Nanobody variants against maleylpyruvate isomerase

The target is maleylpyruvate isomerase, and the binder is a 125-residue nanobody (VHH).

Target sequence: MKLYNYFRSGTSFRVRIALNLKGLPYDYIPVHLAKGEQHGDAYRAISPDSLVPLLALEGEPDHARLSQSMAIIEYLDETHPEPPLLPRDPLGRARVRALAQTVACEIHPLNNLRVLKYLAQPLGLDEAQRAAWYNHWVMEGLRMYERRLQQYAVERERAGLPPSVYSYGDTPTLADCCLVPQIVNGQRFGLQYEGIPLTLAVYERCMQLDAFQRAHPSRCPDAE

Starting nanobody: EVQLLESGGGEVQPGGSLRLSCAASGFTLEDNIVSWYRQAPGKQREWVSTIFLLGITSYAESVKGRFTISRDNAKNTLYLQMSSLRAEDTAVYYCAKAKDDYIINVEDEKKYDYWGQGTLVTVKP

Modelled complex:
């Protein structure tokens, strides 16, 4: 498999974590978003949306290519079911997806490189205004995540279940694949992460795992 | 190759002002975490200020309200505007690039992999 990705891309980071958790080897293909390589002729030939990540499945980029980090990870979970990234029960699966989608739908689309560039030009927001935008939406979404973790902790206690070690249960899931990249991204912006102690505890626990450490942007071949 | 070149140091009277510059090459300041440090004679190097992505800034308590970190992204140059200078601000000032963009503790020197040569600031007694 070939992964077309950018080391600083949060959505690329999600897929690297999933591949590492599943023990799946892949060819690391850098696409430098800050240099605009996603818009070059070579990448446009294989990616109609000019986005990373893109997973090429058969060694030939033009036979089977998957975009969208959430879809890629669920494909990997279906084709390589062990270790699982989703619970087996329908309620557990829905809850893990809801946590993951808090990041993927409520945080990342408001705060990715494309949006921040557009706020600068043509909308003309200065750095302070863009920093306020980034901090506001990232922290709003992470507080939603925190409130869900609190709710599930109360429910598990009432049901006589042990506390979750990760976002949901005792093993990493799709939710953790999304959470950790968002926390790491915010470190670049000096975010203080106030009021999210359960979320930070999950982040810290995930970062003790080799799969998360190896996926970290600073460990990537194209790291600057 | 990554290079950091400080300038703008000199002698100044107490209460005076100086602006330090750090010309960066081999990387983009806008995309990196960059800090000012200083080392007084006979002392350990200490953190002064950091600028993060989108221009978010942080300052050591000893300089807060007197020093301002900024950058000019078009010139790829970092600045430290110093005002209300005191004798204890006498030091060699260094700019430093973070090893990666993911720093939890900006005061940890081990998190920086490139350092300038330094520029001397002397505040007369």
């Amino acid at each position: 498999m070939k992964l077309y990705n950018y080391f600083r891309s949060g959505t690329s980071f999600r897929v690297r974590i999933a591949l590492n958790l599943k023990g799946l080897p892949y060819d690391y293909i850098p696409v430098h978003l800050a240099k605009g390589e996603q818009h070059g002729d070579a990448y446009r030939a294989i990616s109609p949306d000019s986005l990373v990540p893109l997973l090429a499945l058969e060694g030939e980029p033009d036979h089977a290519r998957l975009s969208q980090s959430m879809a890629i990870i669920e494909y990997l979970d279906e084709t390589h079911p062990e270790p699982p990234l989703l619970p087996r029960d329908p309620l557990g699966r829905a809850r893990v997806r809801a946590l993951a989608q808090t990041v993927a739908c409520e945080i990342h689309p408001l705060n990715n490189l494309r949006v921040l560039k557009y706020l600068a030009q043509p909308l003309g927001l200065d750095e302070a205004q863009r920093a306020a935008w980034y901090n506001h939406w990232v922290m709003e979404g992470l507080r939603m995540y925190e409130r869900r973790l609190q709710q599930y902790a109360v429910e598990r206690e009432r049901a006589g279940l042990p506390p979750s070690v990760y976002s949901y249960g005792d093993t990493p899931t799709l939710a953790d694949c999304c959470l950790v990249p968002q926390i790491v991204n915010g470190q670049r912006f000096g975010l203080q992460y106030e009021g999210i102690p359960l979320t930070l505890a999950v982040y810290e626990r995930c970062m003790q795992l080799d799969a998360f450490q190896r996926a970290h942007p600073s460990r990537c071949p194209d790291a600057e | 190759e990554v290079q950091l070149l400080e300038s703008g140091g000199g002698e100044v009277q107490p209460g005076g002002s100086l602006r330090l510059s750090c010309a960066a090459s081999g990387f983009t300041l806008e995309d990196n975490i960059v800090s000012w440090y200083r080392q007084a004679p006979g002392k350990q190097r200490e953190w002064v200020s950091t600028i993060f992505l989108l221009g978010i800034t942080s300052y050591a308590e000893s300089v807060k309200g007197r020093f301002t970190i900024s950058r000019d992204n078009a010139k790829n140059t970092l600045y430290l505007q110093m005002s209300s200078l005191r004798a204890e601000d006498t030091a060699v000032y260094y700019c430093a690039k973070a090893k990666d963009d993911y720093i939890i503790n900006v005061e940890d020197e081990k998190k920086y992999d490139y350092w300038g040569q330094g520029t001397l600031v002397t505040v007369k007694p």

Numbering is sequential along each chain and follows no antibody scheme. The target site includes helical residues Q187, R188 and F189 and the loop beginning at G190. It also takes in a helical surface bearing L116, E127, R130, A131 and Y134, along with R8, E204, H216, S218 and E224.

In the starting model, the binder's CDR2 lies against target F189 and its neighbours, while CDR1 and CDR3 both reach target R8 and R188. All structures and binding outcomes here are computed, not measured. Each variant is made from, and compared with, the parent sequence, meaning the best design so far.

1. I104R in CDR3 is predicted to improve binding. The isoleucine only grazes target Q187, whereas the arginine rests against it and forms a salt bridge with target E204. A long, positive side chain probably suits this polar patch, even though binder D31 loses its backbone hydrogen bond to target R188. The swap enters the parent sequence.

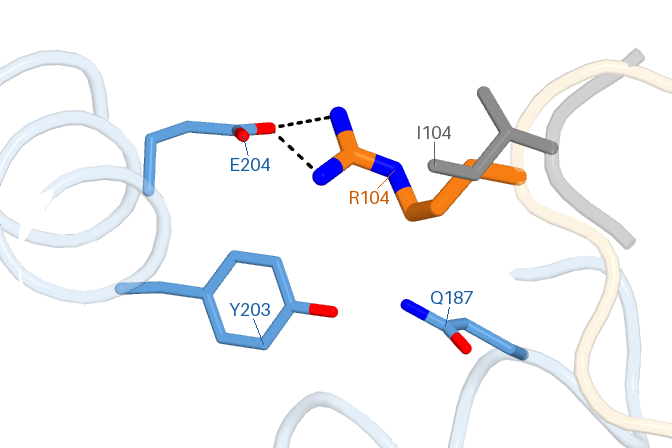
I104R beside target Q187, Y203 and E204, with the old side chain in gray, the new one in orange and target residues in blue. The close-ups each come from a single predicted structure, whose polar contacts are dashed; the text follows the consensus of the predictions, so the two can differ.

2. With G55K and I56W together in CDR2, predicted affinity falls sharply. The lysine makes a salt bridge with target E127, which the glycine hardly reaches. The tryptophan keeps the isoleucine's contact with target A131 but trades target F189 for N135 and G190. The added contacts do not explain the loss. Crowding by the ring or loss of glycine's backbone freedom could, but neither swap is tested alone. Both are dropped.

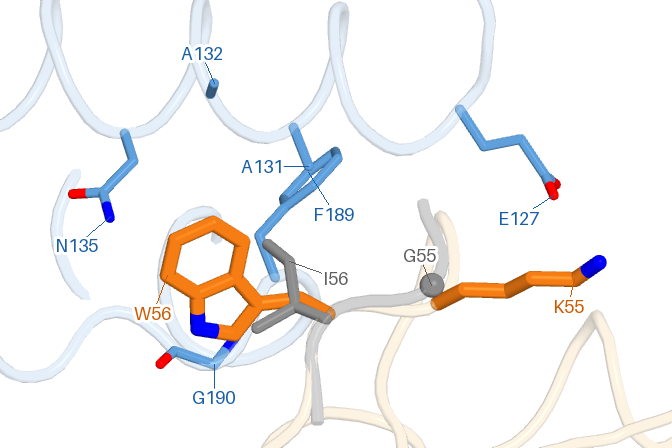
G55K and I56W with target E127, A131, N135, F189 and G190.

3. The CDR3 variant carrying D101S and R104L is predicted to bind worse. Serine gives up the aspartate's salt bridges with target R8 and R188, gaining a backbone hydrogen bond to the latter. Leucine lies against target Q187 and Y193 but cannot pair with target E204. The lost charge pairs are a plausible cause, although each swap's share is unknown. The parent sequence stays.

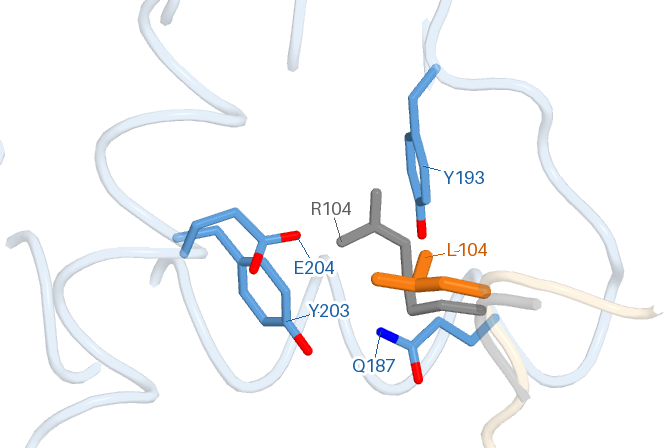
R104L with target Q187, Y193, Y203 and E204.

4. Combining S58R in CDR2 with Y102P in CDR3 increases predicted affinity. The serine has no stable partner, while the arginine donates a hydrogen bond to the backbone of target G190. The tyrosine touches target V184, R188, H216 and P217, of which proline retains only H216.

Contacts shift elsewhere too. Binder D31 regains its backbone bond to target R188, binder I33 settles against that arginine, and binder N32 hydrogen-bonds to target R8. Meanwhile, binder I56 leaves target F189 and binder D101 loses its salt bridge with target R8. The nanobody seems to reseat itself, and the gain cannot be assigned to either swap. Both are carried forward.

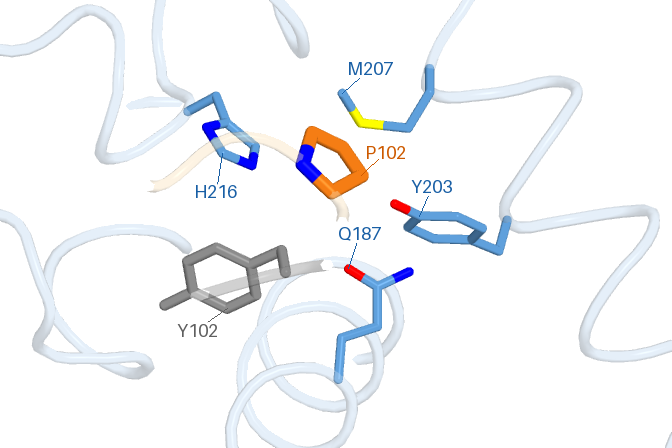
Y102P with target Q187, Y203, M207 and H216, the old binder overlaid on the new pose.

5. D101T in CDR3 leaves predicted affinity about the same. The aspartate now hydrogen-bonds to target S218, whereas threonine only brushes target H216 and S218. Binder D100 picks up a backbone hydrogen bond to target S218, which may compensate. The swap is not kept.

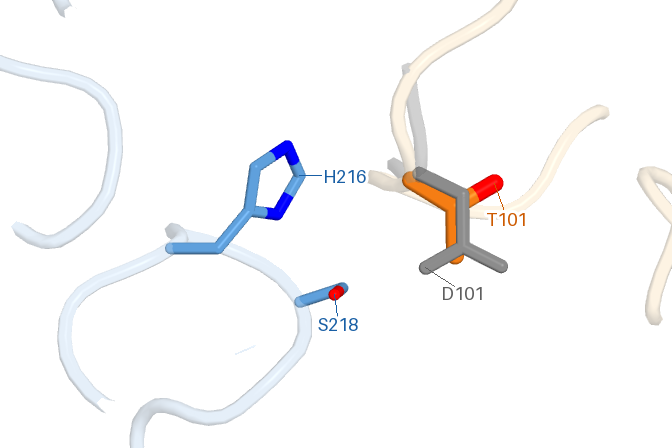
D101T with target H216 and S218.

6. D31E in CDR1 is predicted to bind about as well as the parent sequence. Both residues hydrogen-bond to target R188 through their backbone, so an extra methylene in the side chain probably matters little. Aspartate stays.

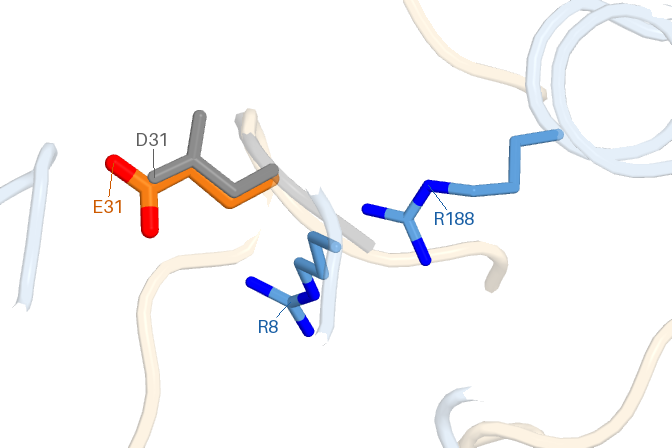
D31E with target R8 and R188.

7. With I56A in CDR2, predicted affinity rises. Isoleucine sits against target A131, while alanine makes only a glancing contact with target F189. The contacts alone do not account for the gain. A small side chain may let the loop sit more comfortably, which would also fit the result with tryptophan in variant 2. I56A joins the parent sequence.

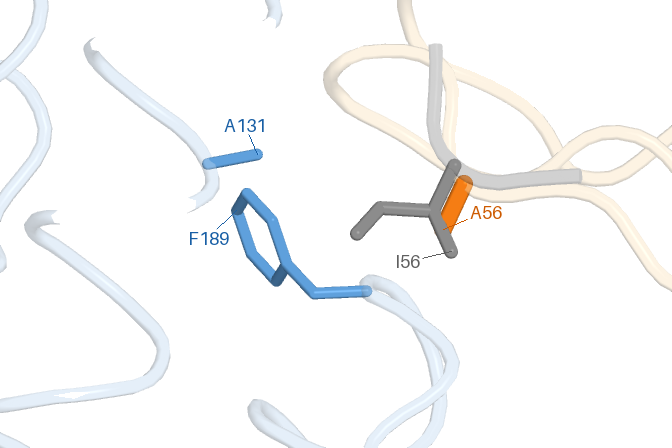
I56A with target A131 and F189.

8. The CDR2 pair F52S and L54K is predicted to impair binding severely. In the parent sequence, the phenylalanine covers target R188, F189 and G190, and the leucine nestles among target L116, R130, A131 and F189. The variant cannot be placed reliably on the target, so its contacts are unknown. Making both side chains polar probably strips away a hydrophobic anchor. Neither swap is kept.

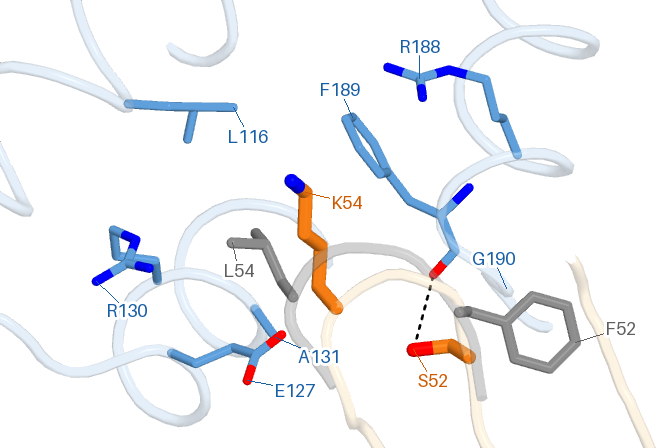
F52S and L54K with target L116, R130, A131, R188, F189 and G190.

9. For D31L with I33L, both in CDR1, predicted affinity is lower. Binder L31 keeps the backbone bond to target R188 and adds one to target R8. Binder L33 largely loses the isoleucine's packing against target R188. Altered branching at position 33 may be responsible, but a cost from leucine at 31 cannot be excluded. The parent sequence is unchanged.

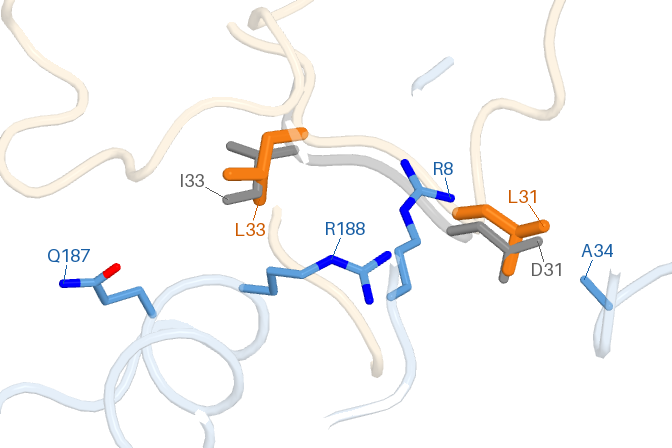
D31L and I33L with target R8, Q187 and R188.

10. L54M in CDR2 is predicted to bind worse. Methionine retains the leucine's contacts with target L116, R130, A131 and F189 and extends to target E127 and Y134. Touching more residues need not mean fitting better: the branched leucine may match this surface more closely, with less flexibility to lose. Leucine is retained.

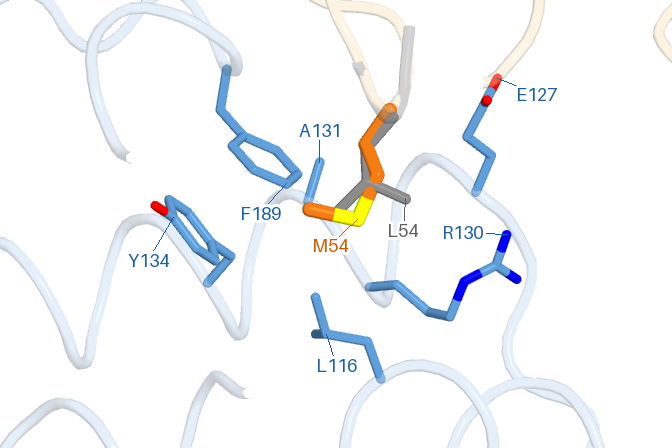
L54M with target L116, E127, R130, A131, Y134 and F189.

11. With L53F in CDR2, predicted affinity decreases. Both residues lie against target R188 and F189 and share a main-chain hydrogen bond with that arginine. Binder D101 also gains contact with target H216. Nothing in these contacts explains the loss, though the rigid ring may fit less easily. The swap is discarded.

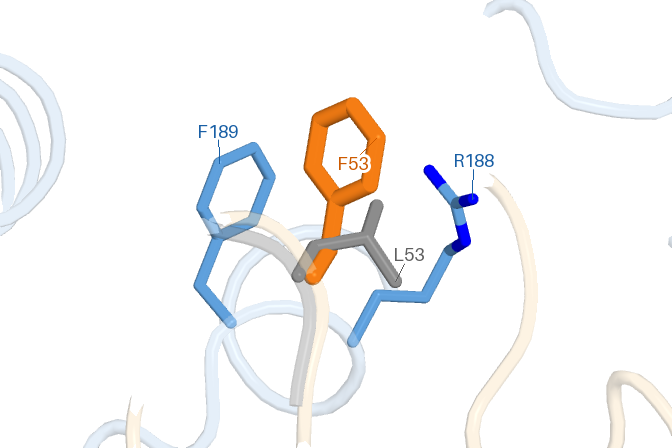
L53F with target R188 and F189.

12. F52L in CDR2 is predicted to impair binding. The phenylalanine presses against target R188, F189 and G190, whereas leucine merely skims these and target Q187. Hydrophobicity alone appears insufficient, and the reach and flat face of the ring probably matter. Phenylalanine stays.

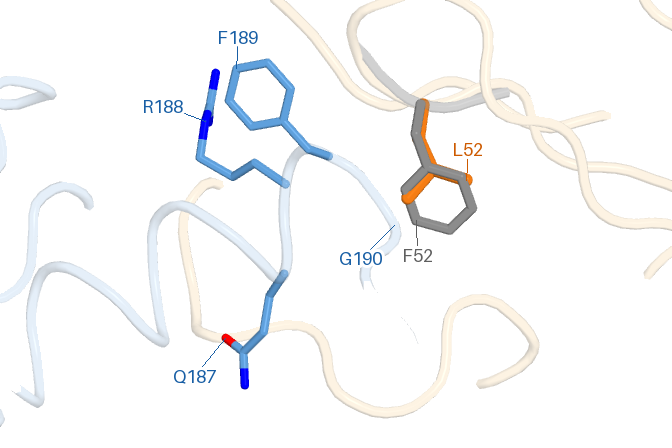
F52L with target Q187, R188, F189 and G190.

13. L53E in CDR2 is predicted to bind far worse. Glutamate still touches target R188 and F189 and forms a salt bridge with the arginine, but the leucine's main-chain hydrogen bond disappears. Target R188 also loses its bond to binder D31 and its packing with binder F52, while binder L54 shifts from target R130 to Y134. The new charge pair seems to come at the expense of the surrounding network. The swap is rejected.

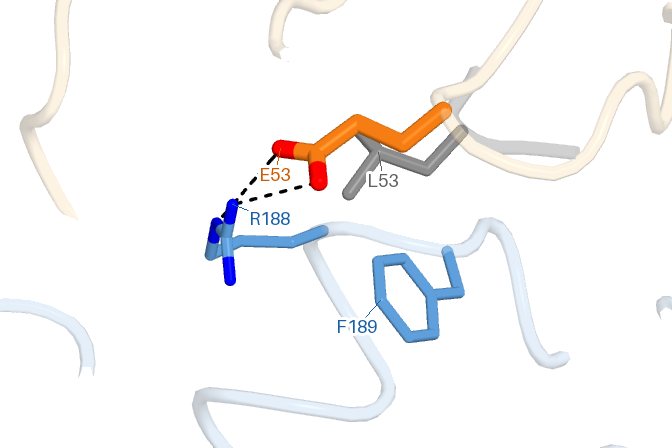
L53E with target R188 and F189.

14. With D31Q in CDR1, predicted affinity is essentially unchanged. The backbone hydrogen bond to target R188 persists with a neutral side chain, suggesting that this position does not need a negative charge. The parent sequence stands.

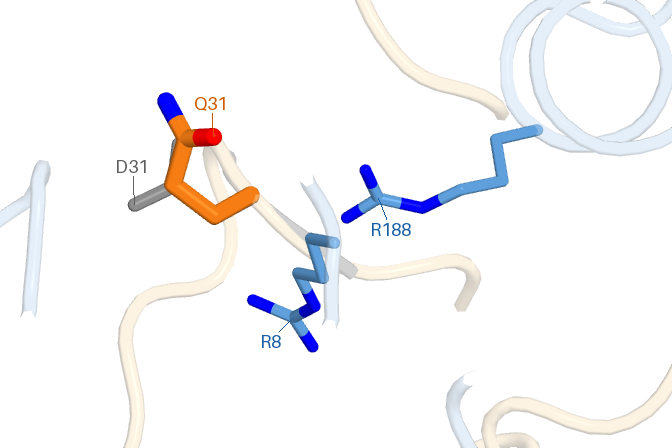
D31Q with target R8 and R188.

15. N32Q in CDR1 makes little difference to predicted affinity. The longer amide preserves the hydrogen bond to target R8. Binder D100 loses its backbone bond to target H216 but gains contact with target F7 and a hydrogen bond to the backbone of target E224, perhaps an even trade. Asparagine is kept.

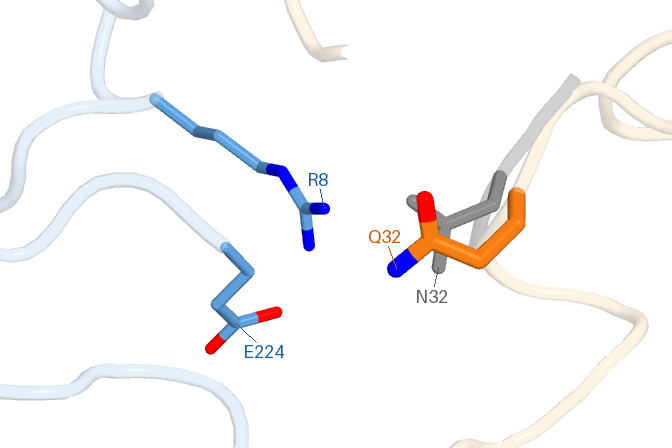
N32Q with target R8 and E224.

16. For D101L in CDR3, predicted affinity holds roughly steady. Leucine leans on target S218 in place of the aspartate's hydrogen bond. Binder D100 loses both its backbone bond to target H216 and its packing against target S218. Together with D101T, this suggests that these polar contacts contribute little in the current pose. The swap is not adopted.

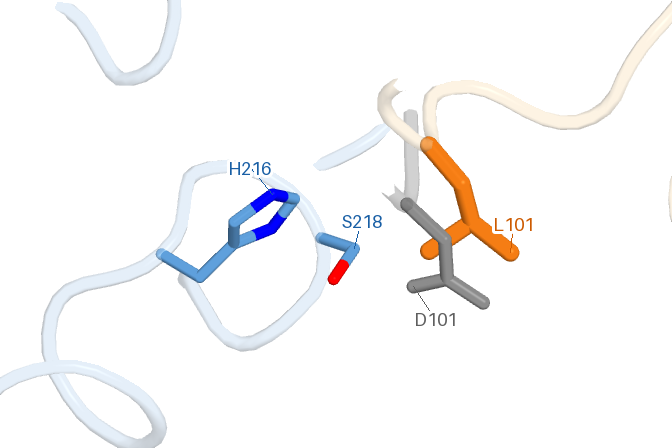
D101L with target H216 and S218.

17. When D31K in CDR1 is combined with F52L in CDR2, predicted affinity falls steeply. In the parent sequence both positions engage target R188, but the variant yields no dependable bound model for comparison. F52L alone costs less, so the lysine probably adds to the damage, perhaps through repulsion from target R8 and R188. Both swaps are dropped.

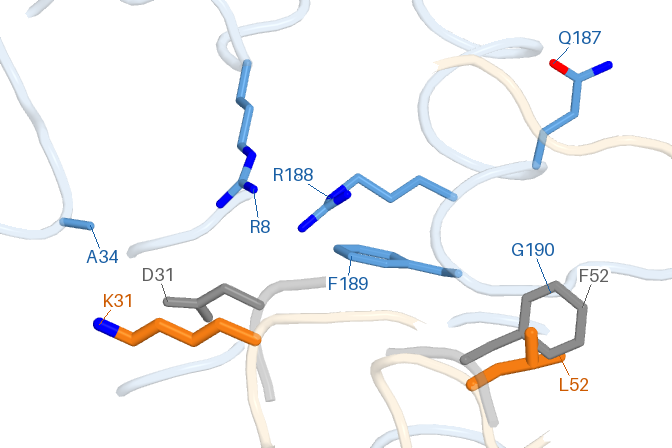
D31K and F52L with target R8, Q187, R188, F189 and G190.

The best design overall is variant 7, which carries I56A, S58R, Y102P and I104R. It is predicted to bind far better than the starting nanobody, and its interface is modelled with moderate confidence.

Final nanobody: EVQLLESGGGEVQPGGSLRLSCAASGFTLEDNIVSWYRQAPGKQREWVSTIFLLGATRYAESVKGRFTISRDNAKNTLYLQMSSLRAEDTAVYYCAKAKDDPIRNVEDEKKYDYWGQGTLVTVKP

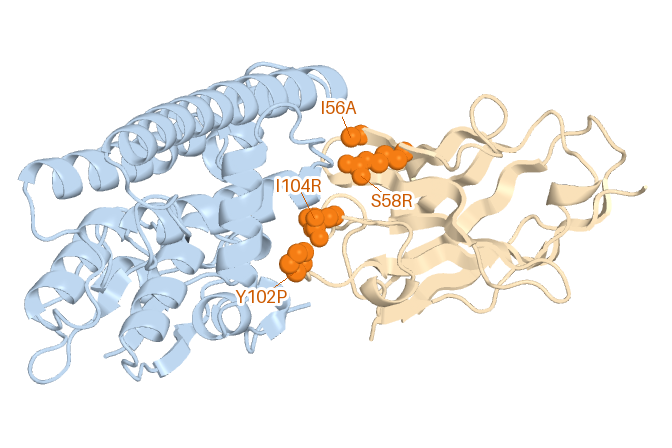
The final complex, with the target in pale blue, the binder in pale orange and side chains that differ from the start as orange spheres.

The predictions favor a hydrophobic CDR2 fitted closely around target R188 and F189. That means an aromatic ring at binder position 52, leucine at 53 with its main-chain bond intact, and leucine at 54 against the helical surface. Around this core, they favor a small residue at binder position 56 and arginine at 104 facing target E204. Binder R58 and P102 are supported as a pair, and I33 more tentatively. Binder position 31 accepts acidic or amide side chains, 32 accepts either amide, and 101 tolerates threonine or leucine in the final pose.

The predictions disfavor charge at binder position 53, even when it makes a salt bridge, and also the conservative hydrophobic swaps tried at 52 to 54. On evidence from paired swaps only, they also argue against lysine at binder position 31, lysine at 55 together with tryptophan at 56, and making 52 and 54 both polar.